# Shaping a helical minibinder against a Nisaea plasmid mobilization protein

The target was a plasmid mobilization protein from Nisaea, possibly a single domain of it, and the starting design was a two-helix minibinder.

Target sequence: MASNRYVAKTYLVDGERQELARLCGQTGLSQSELIRRLIVGASLPSPQDRAGWESIKEILSVNADMARLGNLFKLALDEEQGASRTLKLGSIAGQIDEARAELKGLVTAIREVLQPMRTRPDDRKKGQ

Starting design: HMTPEEEEDRRAVLGAMAFLEKNANRLIKVLEKLKGKRSKEIIRRLTKIINMIAQIRDDVAGLL

Here is the predicted structure of the unmutated complex.
């Protein structure tokens, strides 16, 4: 018996029902999860948090392209015999590595100021 | 001294860097709405990265 759960019933007027649906859509939470967070006063993701997470995803995707560019310049450096081009290629590769390192550290910092979009939907997996 | 294949890759990566700059600016706008000391510091660091990206783009564009 999984008897550690209580069922609570209430009636919602149209405005309350619409707001509940809006919050579930905005946060990505199930109705049950949303209600539990509201009861315990947990933070909910805002539309700005969602936009921030989307931007982070795009930045991380492009960071892989920067890694490819850096590798191309390092390979060209290994092939290059001219002193002037060697210095220029080395400088570019170093700048790319520095920018990538800054981006990775910054993305971590940004995640700490954004609210998470998802929780674990336990009962969905077990109810299937 | 770049081959046609290397030139194509160079253009593709420069395009990705421009896209990264666009997304970093979009993220700054999101962070400005969050209000806070940490958000302002993150915006300053993001602006520094945008400037680093712009310098890389200039250096790569000038490579012959």
């Amino acid at each position: 018996m999984a008897s550690n759960r209580y069922v609570a019933k209430t009636y919602l007027v149209d405005g309350e029902r619409q707001e509940l649906a809006r919050l579930c859509g905005q946060t990505g939470l199930s109705q049950s999860e949303l209600i539990r967070r509201l009861i315990v006063g947990a933070s909910l993701p805002s539309p700005q948090d969602r936009a921030g997470w989307e931007s982070i995803k795009e930045i991380l995707s492009v960071n892989a392209d920067m890694a490819r560019l850096g590798n191309l310049f390092k390979l060209a450096l290994d092939e290059e015999q001219g002193a002037s081009r060697t210095l220029k290629l080395g400088s570019i590769a170093g700048q790319i590595d520095e920018a990538r390192a800054e981006l990775k550290g910054l993305v971590t910092a940004i995640r700490e100021v954004l609210q998470p979009m998802r929780t674990r939907p336990d009962d969905r997996k077990k109810g299937q | 001294h770049m081959t046609p294949e290397e030139e194509e890759d160079r253009r593709a990566v420069l395009g990705a860097m421009a896209f990264l700059e666009k997304n970093a600016n979009r993220l700054i706008k999101v962070l400005e709405k969050l209000k806070g000391k940490r958000s302002k510091e993150i915006i300053r660091r993001l602006t520094k990265i945008i400037n680093m990206i712009a310098q890389i783009r200039d250096d790569v564009a000038g490579l012959l």

All structures and binding changes described here are computational predictions, not experimental observations.

The binder lay against a helical face of the target. Its first helix set V13, M17, F19, L20 and L27 along a stretch running from target G52 to L69. Its second laid I42, L46, I49, I56, V60 and L63 on a largely hydrophobic strip including target F73, I92, I96, L103, L106 and I110. Binder R38, in the connecting loop, formed a salt bridge with target E112, and binder R45 formed one with target E102.

Each mutant was compared with the parent, the best design up to that point. Mutations always refer to the binder.

## 1. M17I

M17I left predicted binding essentially unchanged. The methionine, in the first helix, had rested against target M66, which the shorter isoleucine only grazed. That contact apparently contributed little.

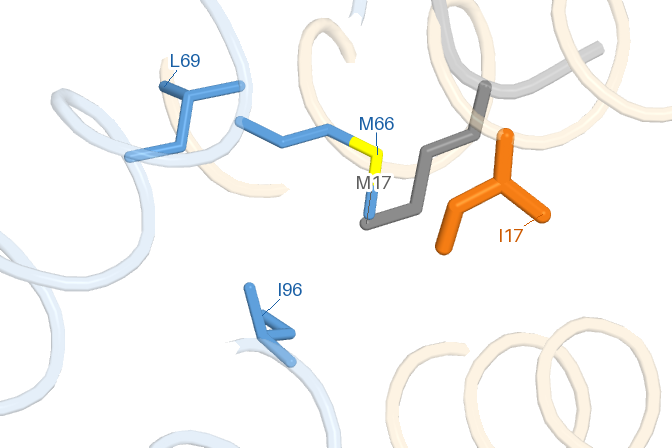
M17I near target M66, L69 and I96, with the old side chain gray, the new one orange and target residues blue. These views use one predicted model apiece and draw its polar contacts as dashes; a bond that most other predictions lack is treated as absent in the text.

## 2. L27V/L63D

With L27V/L63D, predicted binding was weaker, and no reliable pose emerged. Binder L27 had contacted target G52, S55, I59 and I110, while binder L63 had nestled among target F73, K88, L89 and I92. Shortening the first leucine or putting a charge in place of the second could each have harmed packing.

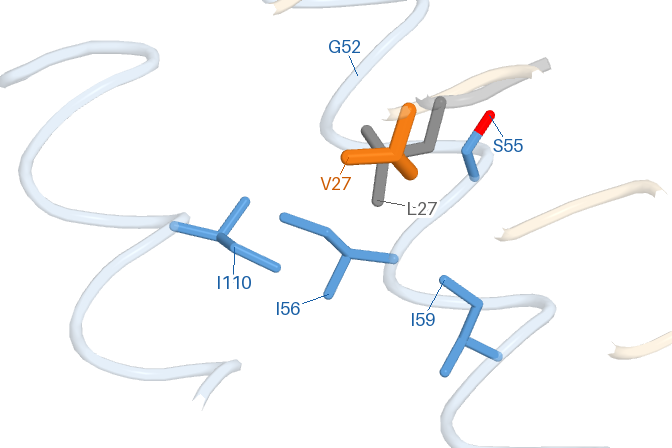
L27V with target G52, S55, I56, I59 and I110.

## 3. A16K

A16K made no appreciable difference to predicted binding. The alanine, in the first helix, had just brushed target V62. Lysine reached target L69 and formed a salt bridge with target D65, but binder D9 lost target L72. Exposed salt bridges often gain little, because water already satisfies both charges.

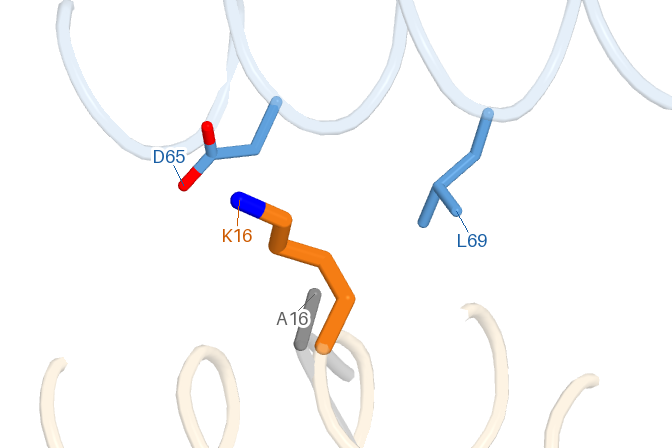
A16K with target D65 and L69, the old binder superimposed on the new pose.

## 4. R26S/Q55Y

Predicted binding was weaker for R26S/Q55Y. Binder R26 had skimmed target E54, S55 and E58, and serine kept only a light touch on S55. In the second helix, tyrosine packed against target Q95 more closely than glutamine had, and binder L34 gained target V113. These contacts do not explain the decline.

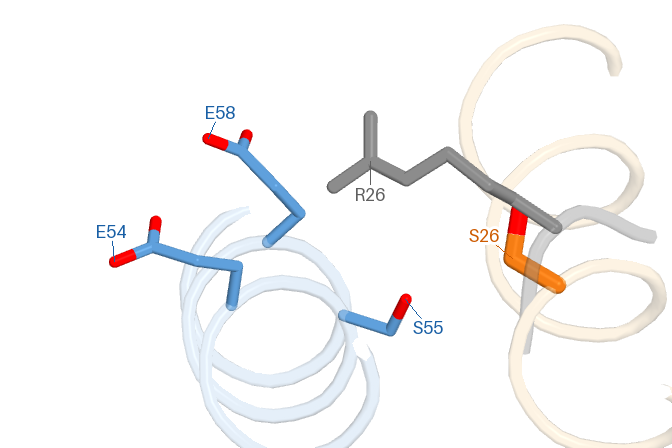
R26S with target E54, S55 and E58.

## 5. A16M/R26P

The A16M/R26P mutant roughly matched the parent in predicted binding. Methionine leaned on target D65, while proline, which usually strains a helix, grazed target S55. Binder E6 and K48 gained salt bridges to target R85 and E102, but the first helix lost packing on target V62 and M66. Gains and losses may have cancelled.

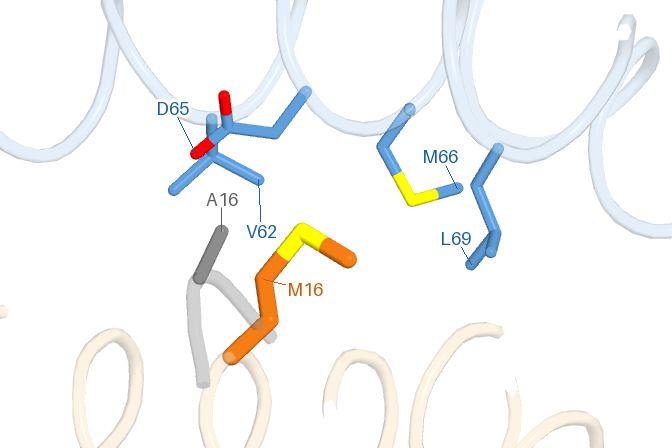
A16M with target V62, D65, M66 and L69.

## 6. R26T

For R26T, predicted binding held steady. Threonine made only glancing contact with target A51 and S55, and binder N23 gained a hydrogen bond to S55. The arginine seemed dispensable in this pose.

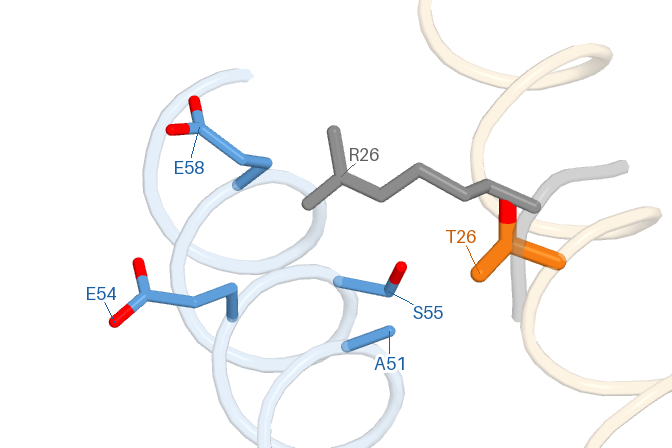
R26T with target A51, E54, S55 and E58.

## 7. H1Q

H1Q was neutral for predicted binding. Neither residue, at the binder's N-terminus, kept a lasting contact with the target.

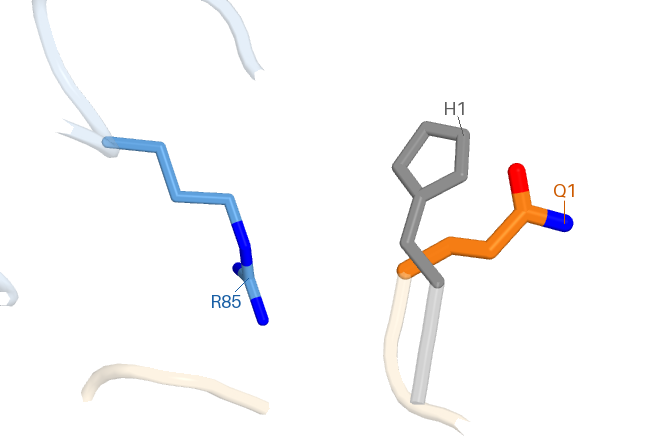
H1Q with target R85.

## 8. L31F/R45I

L31F/R45I made predicted binding much weaker, and the complex could not be modelled confidently. Binder L31 had lightly touched target I110 and V113, where a phenylalanine ring may not fit. Binder R45 had lain on target L106 and paired with E102, a salt bridge isoleucine cannot make. Either mutation could have been responsible.

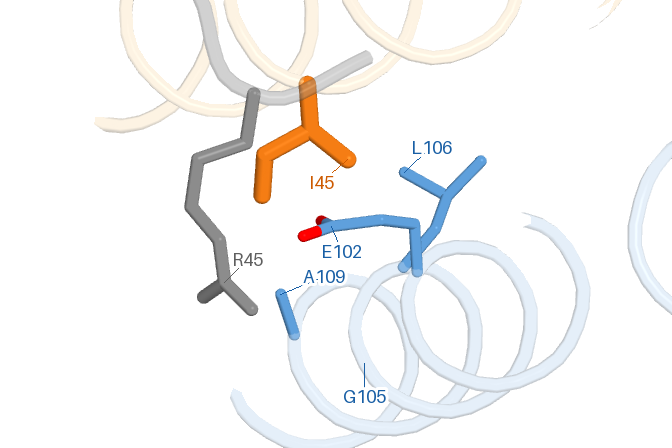
R45I with target E102, G105, L106 and A109.

## 9. R26N

With R26N, predicted binding stayed level. Asparagine scarcely reached target S55, and binder K33 and L63 lost contact with target Q48 and L89, respectively. As with threonine, the arginine's loose contacts were evidently not missed.

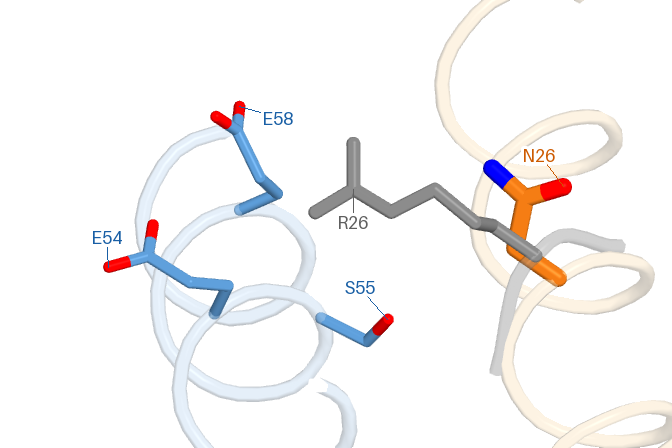
R26N with target E54, S55 and E58.

## 10. L20I

L20I gave about the same predicted binding as the parent. Isoleucine kept the first helix in contact with target V62, M66 and L103, though it no longer reached I59. This hydrophobic patch seemed to accept either isomer.

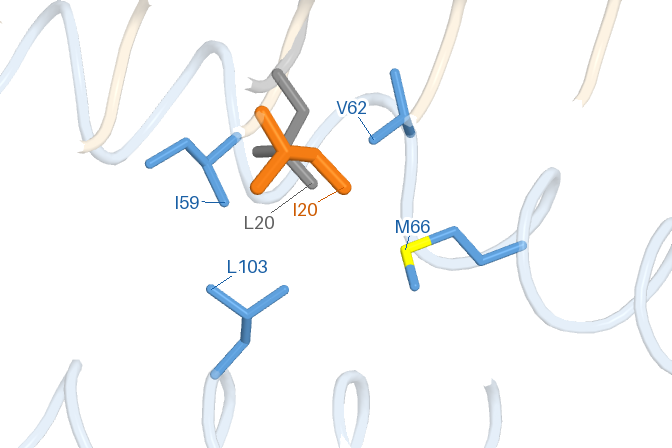
L20I with target I59, V62, M66 and L103.

## 11. I49G/I56N

Predicted binding was far weaker with I49G/I56N, which yielded no dependable pose. In the second helix, I49 had covered target E102, L103 and L106, and I56 had covered target Q95 and I96. Glycine removes a side chain and destabilizes helices, while asparagine is costly to bury. Both plausibly hurt, but their effects were not separated.

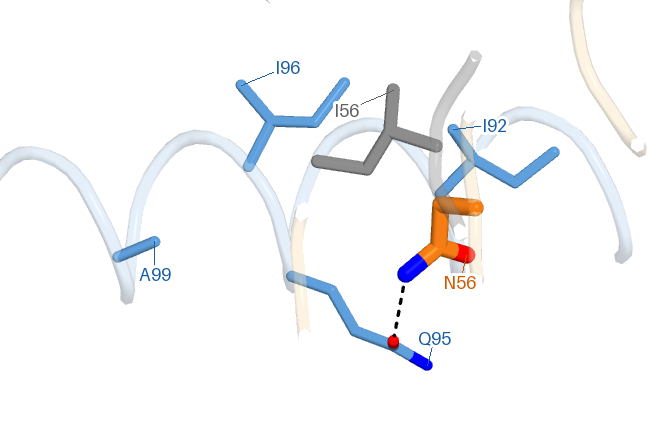
I56N with target I92, Q95, I96 and A99.

## 12. R26F/L27Q

R26F/L27Q had little effect on predicted binding. Phenylalanine found no stable partner. Glutamine gave up the leucine's contacts with target G52, I59 and I110 but hydrogen-bonded to target S55. Binder K48 also paired with target E102, perhaps helping to offset lost packing along the first helix.

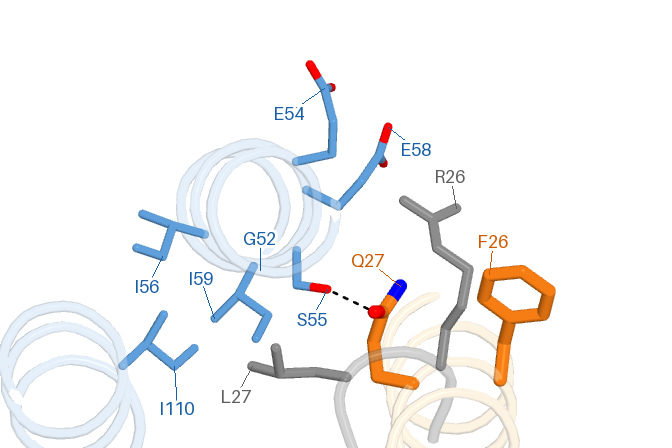
R26F/L27Q with target G52, E54, S55, I56, E58, I59 and I110.

## 13. I56F

I56F alone left predicted binding much weaker, with the binder's placement uncertain. The isoleucine had fitted against target Q95 and I96. Phenylalanine is also hydrophobic, so its bulk or flat shape was the likely problem.

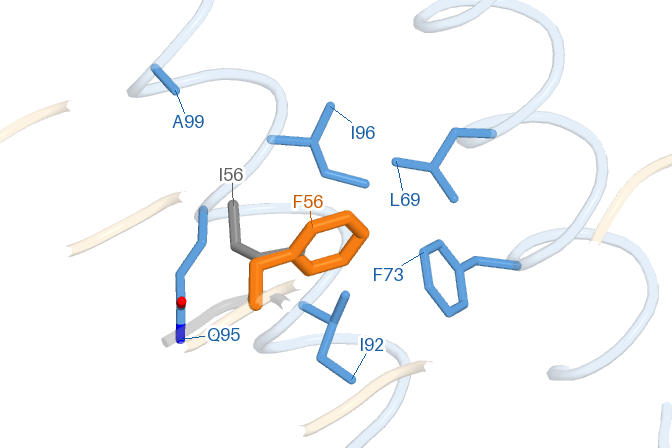
I56F with target L69, F73, I92, Q95, I96 and A99.

## 14. A16V

Predicted binding was stronger with A16V, and this mutant became the parent. Where alanine had hardly reached target V62, valine packed against both V62 and L69, although binder M17 lost target M66. A compact, branched side chain appeared to suit this spot better than the long lysine or methionine.

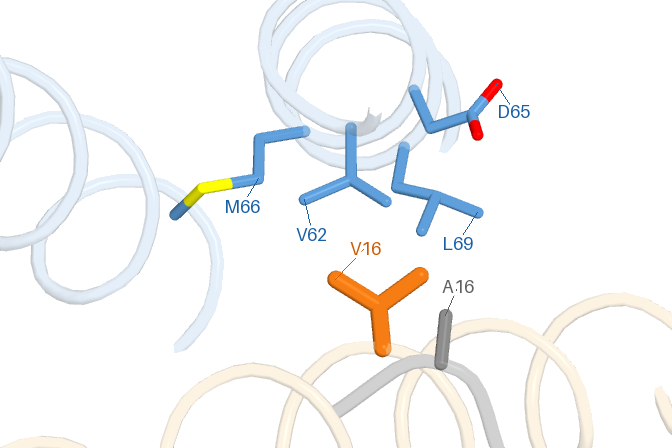
A16V with target V62, D65, M66 and L69.

## 15. N23Q/D59S

Added to A16V, N23Q/D59S made predicted binding stronger, and both mutations were carried forward. Glutamine kept the first helix's contacts with target E58 and I59 and added a hydrogen bond to target S55. In the second helix, serine preserved the aspartate's contact with target I92 and hydrogen bond to Q95. The gain may have come from the new bond, from removing a charge beside a hydrophobic residue, or both.

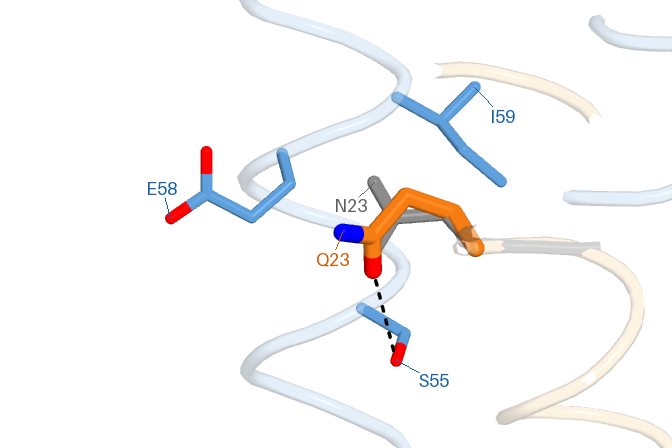
N23Q with target S55, E58 and I59.

## 16. R38M

R38M produced much stronger predicted binding and joined the parent. The loop arginine had paired with target E112 and rested on V113, whereas methionine only brushed target Q48, G52, I110, V113 and L114.

The pose also shifted. Binder V16 gained target F73, and binder F19 moved from target E58 to D65 and L69, while binder V13 lost target L69 and F73. Giving up the salt bridge may have freed the binder to settle into a better position, since methionine's own contacts seemed too light to explain the gain.

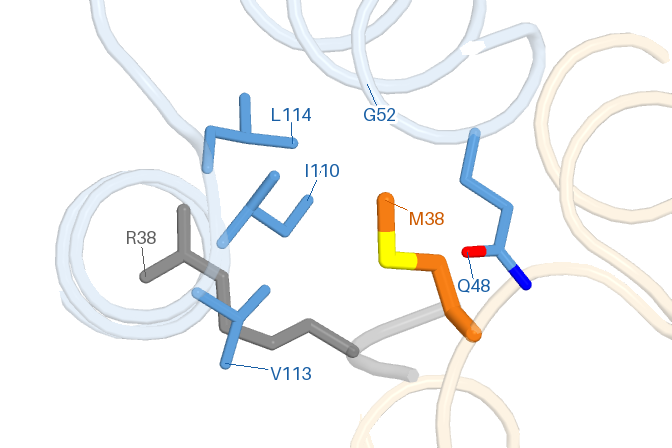
R38M with target Q48, G52, I110, V113 and L114, the old binder superimposed on the new pose.

## 17. F19L

F19L brought no real change in predicted binding and was not kept. Leucine retained target L69 but lost D65, which binder Q23 now touched, and binder I53 gained target M66. The aromatic ring appeared unnecessary.

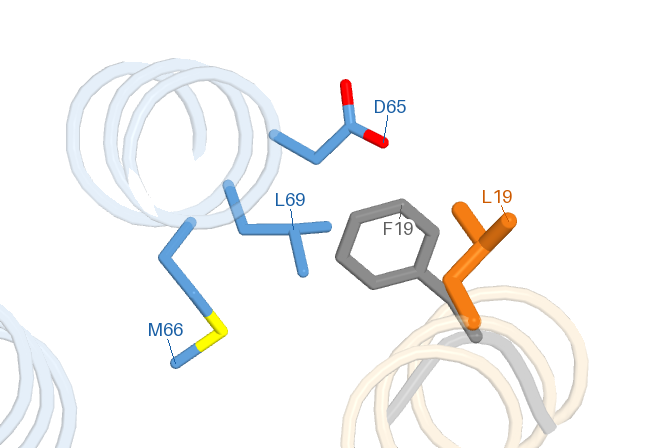
F19L with target D65, M66 and L69.

## The final design

The best design carried A16V/N23Q/R38M/D59S. Its interface was modelled with confidence, and its predicted binding was much stronger than that of the starting design.

Final sequence: HMTPEEEEDRRAVLGVMAFLEKQANRLIKVLEKLKGKMSKEIIRRLTKIINMIAQIRDSVAGLL

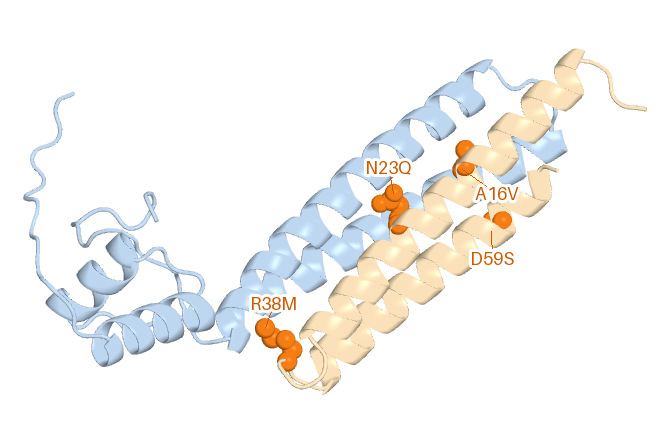
The final complex, with the target pale blue, the binder pale orange and side chains that differ from the start as orange spheres.

## What this target wants from a binder

The predictions favored aliphatic side chains along the second helix: binder I42 on target I110, L46 and I49 on target L106, I56 on target I96, and V60 and L63 on target I92. On the first helix, they favored a compact valine at 16 and hydrophobic residues at 19 and 20, together covering target M66, L69 and F73. Binder L27 ended on target V62 and L103. In the loop, methionine was preferred to arginine at 38.

Polar contacts lined the edges, where binder K33 paired with target E54, K48 with target E102, and S59 with target Q95. Glutamine at 23 and serine at 59 were favored as a pair, although Q23 ended against target M66, without its earlier hydrogen bond. Binder R26 finally formed salt bridges with target E58 and D65, so its earlier tolerance of substitution may not carry over.

The clearest thing to avoid was phenylalanine at binder position 56. The predictions also disfavored L31F/R45I, I49G/I56N, L27V/L63D and R26S/Q55Y, but only as pairs. Overall, they favored closely fitting hydrophobic side chains and gave no assurance that an added salt bridge would help.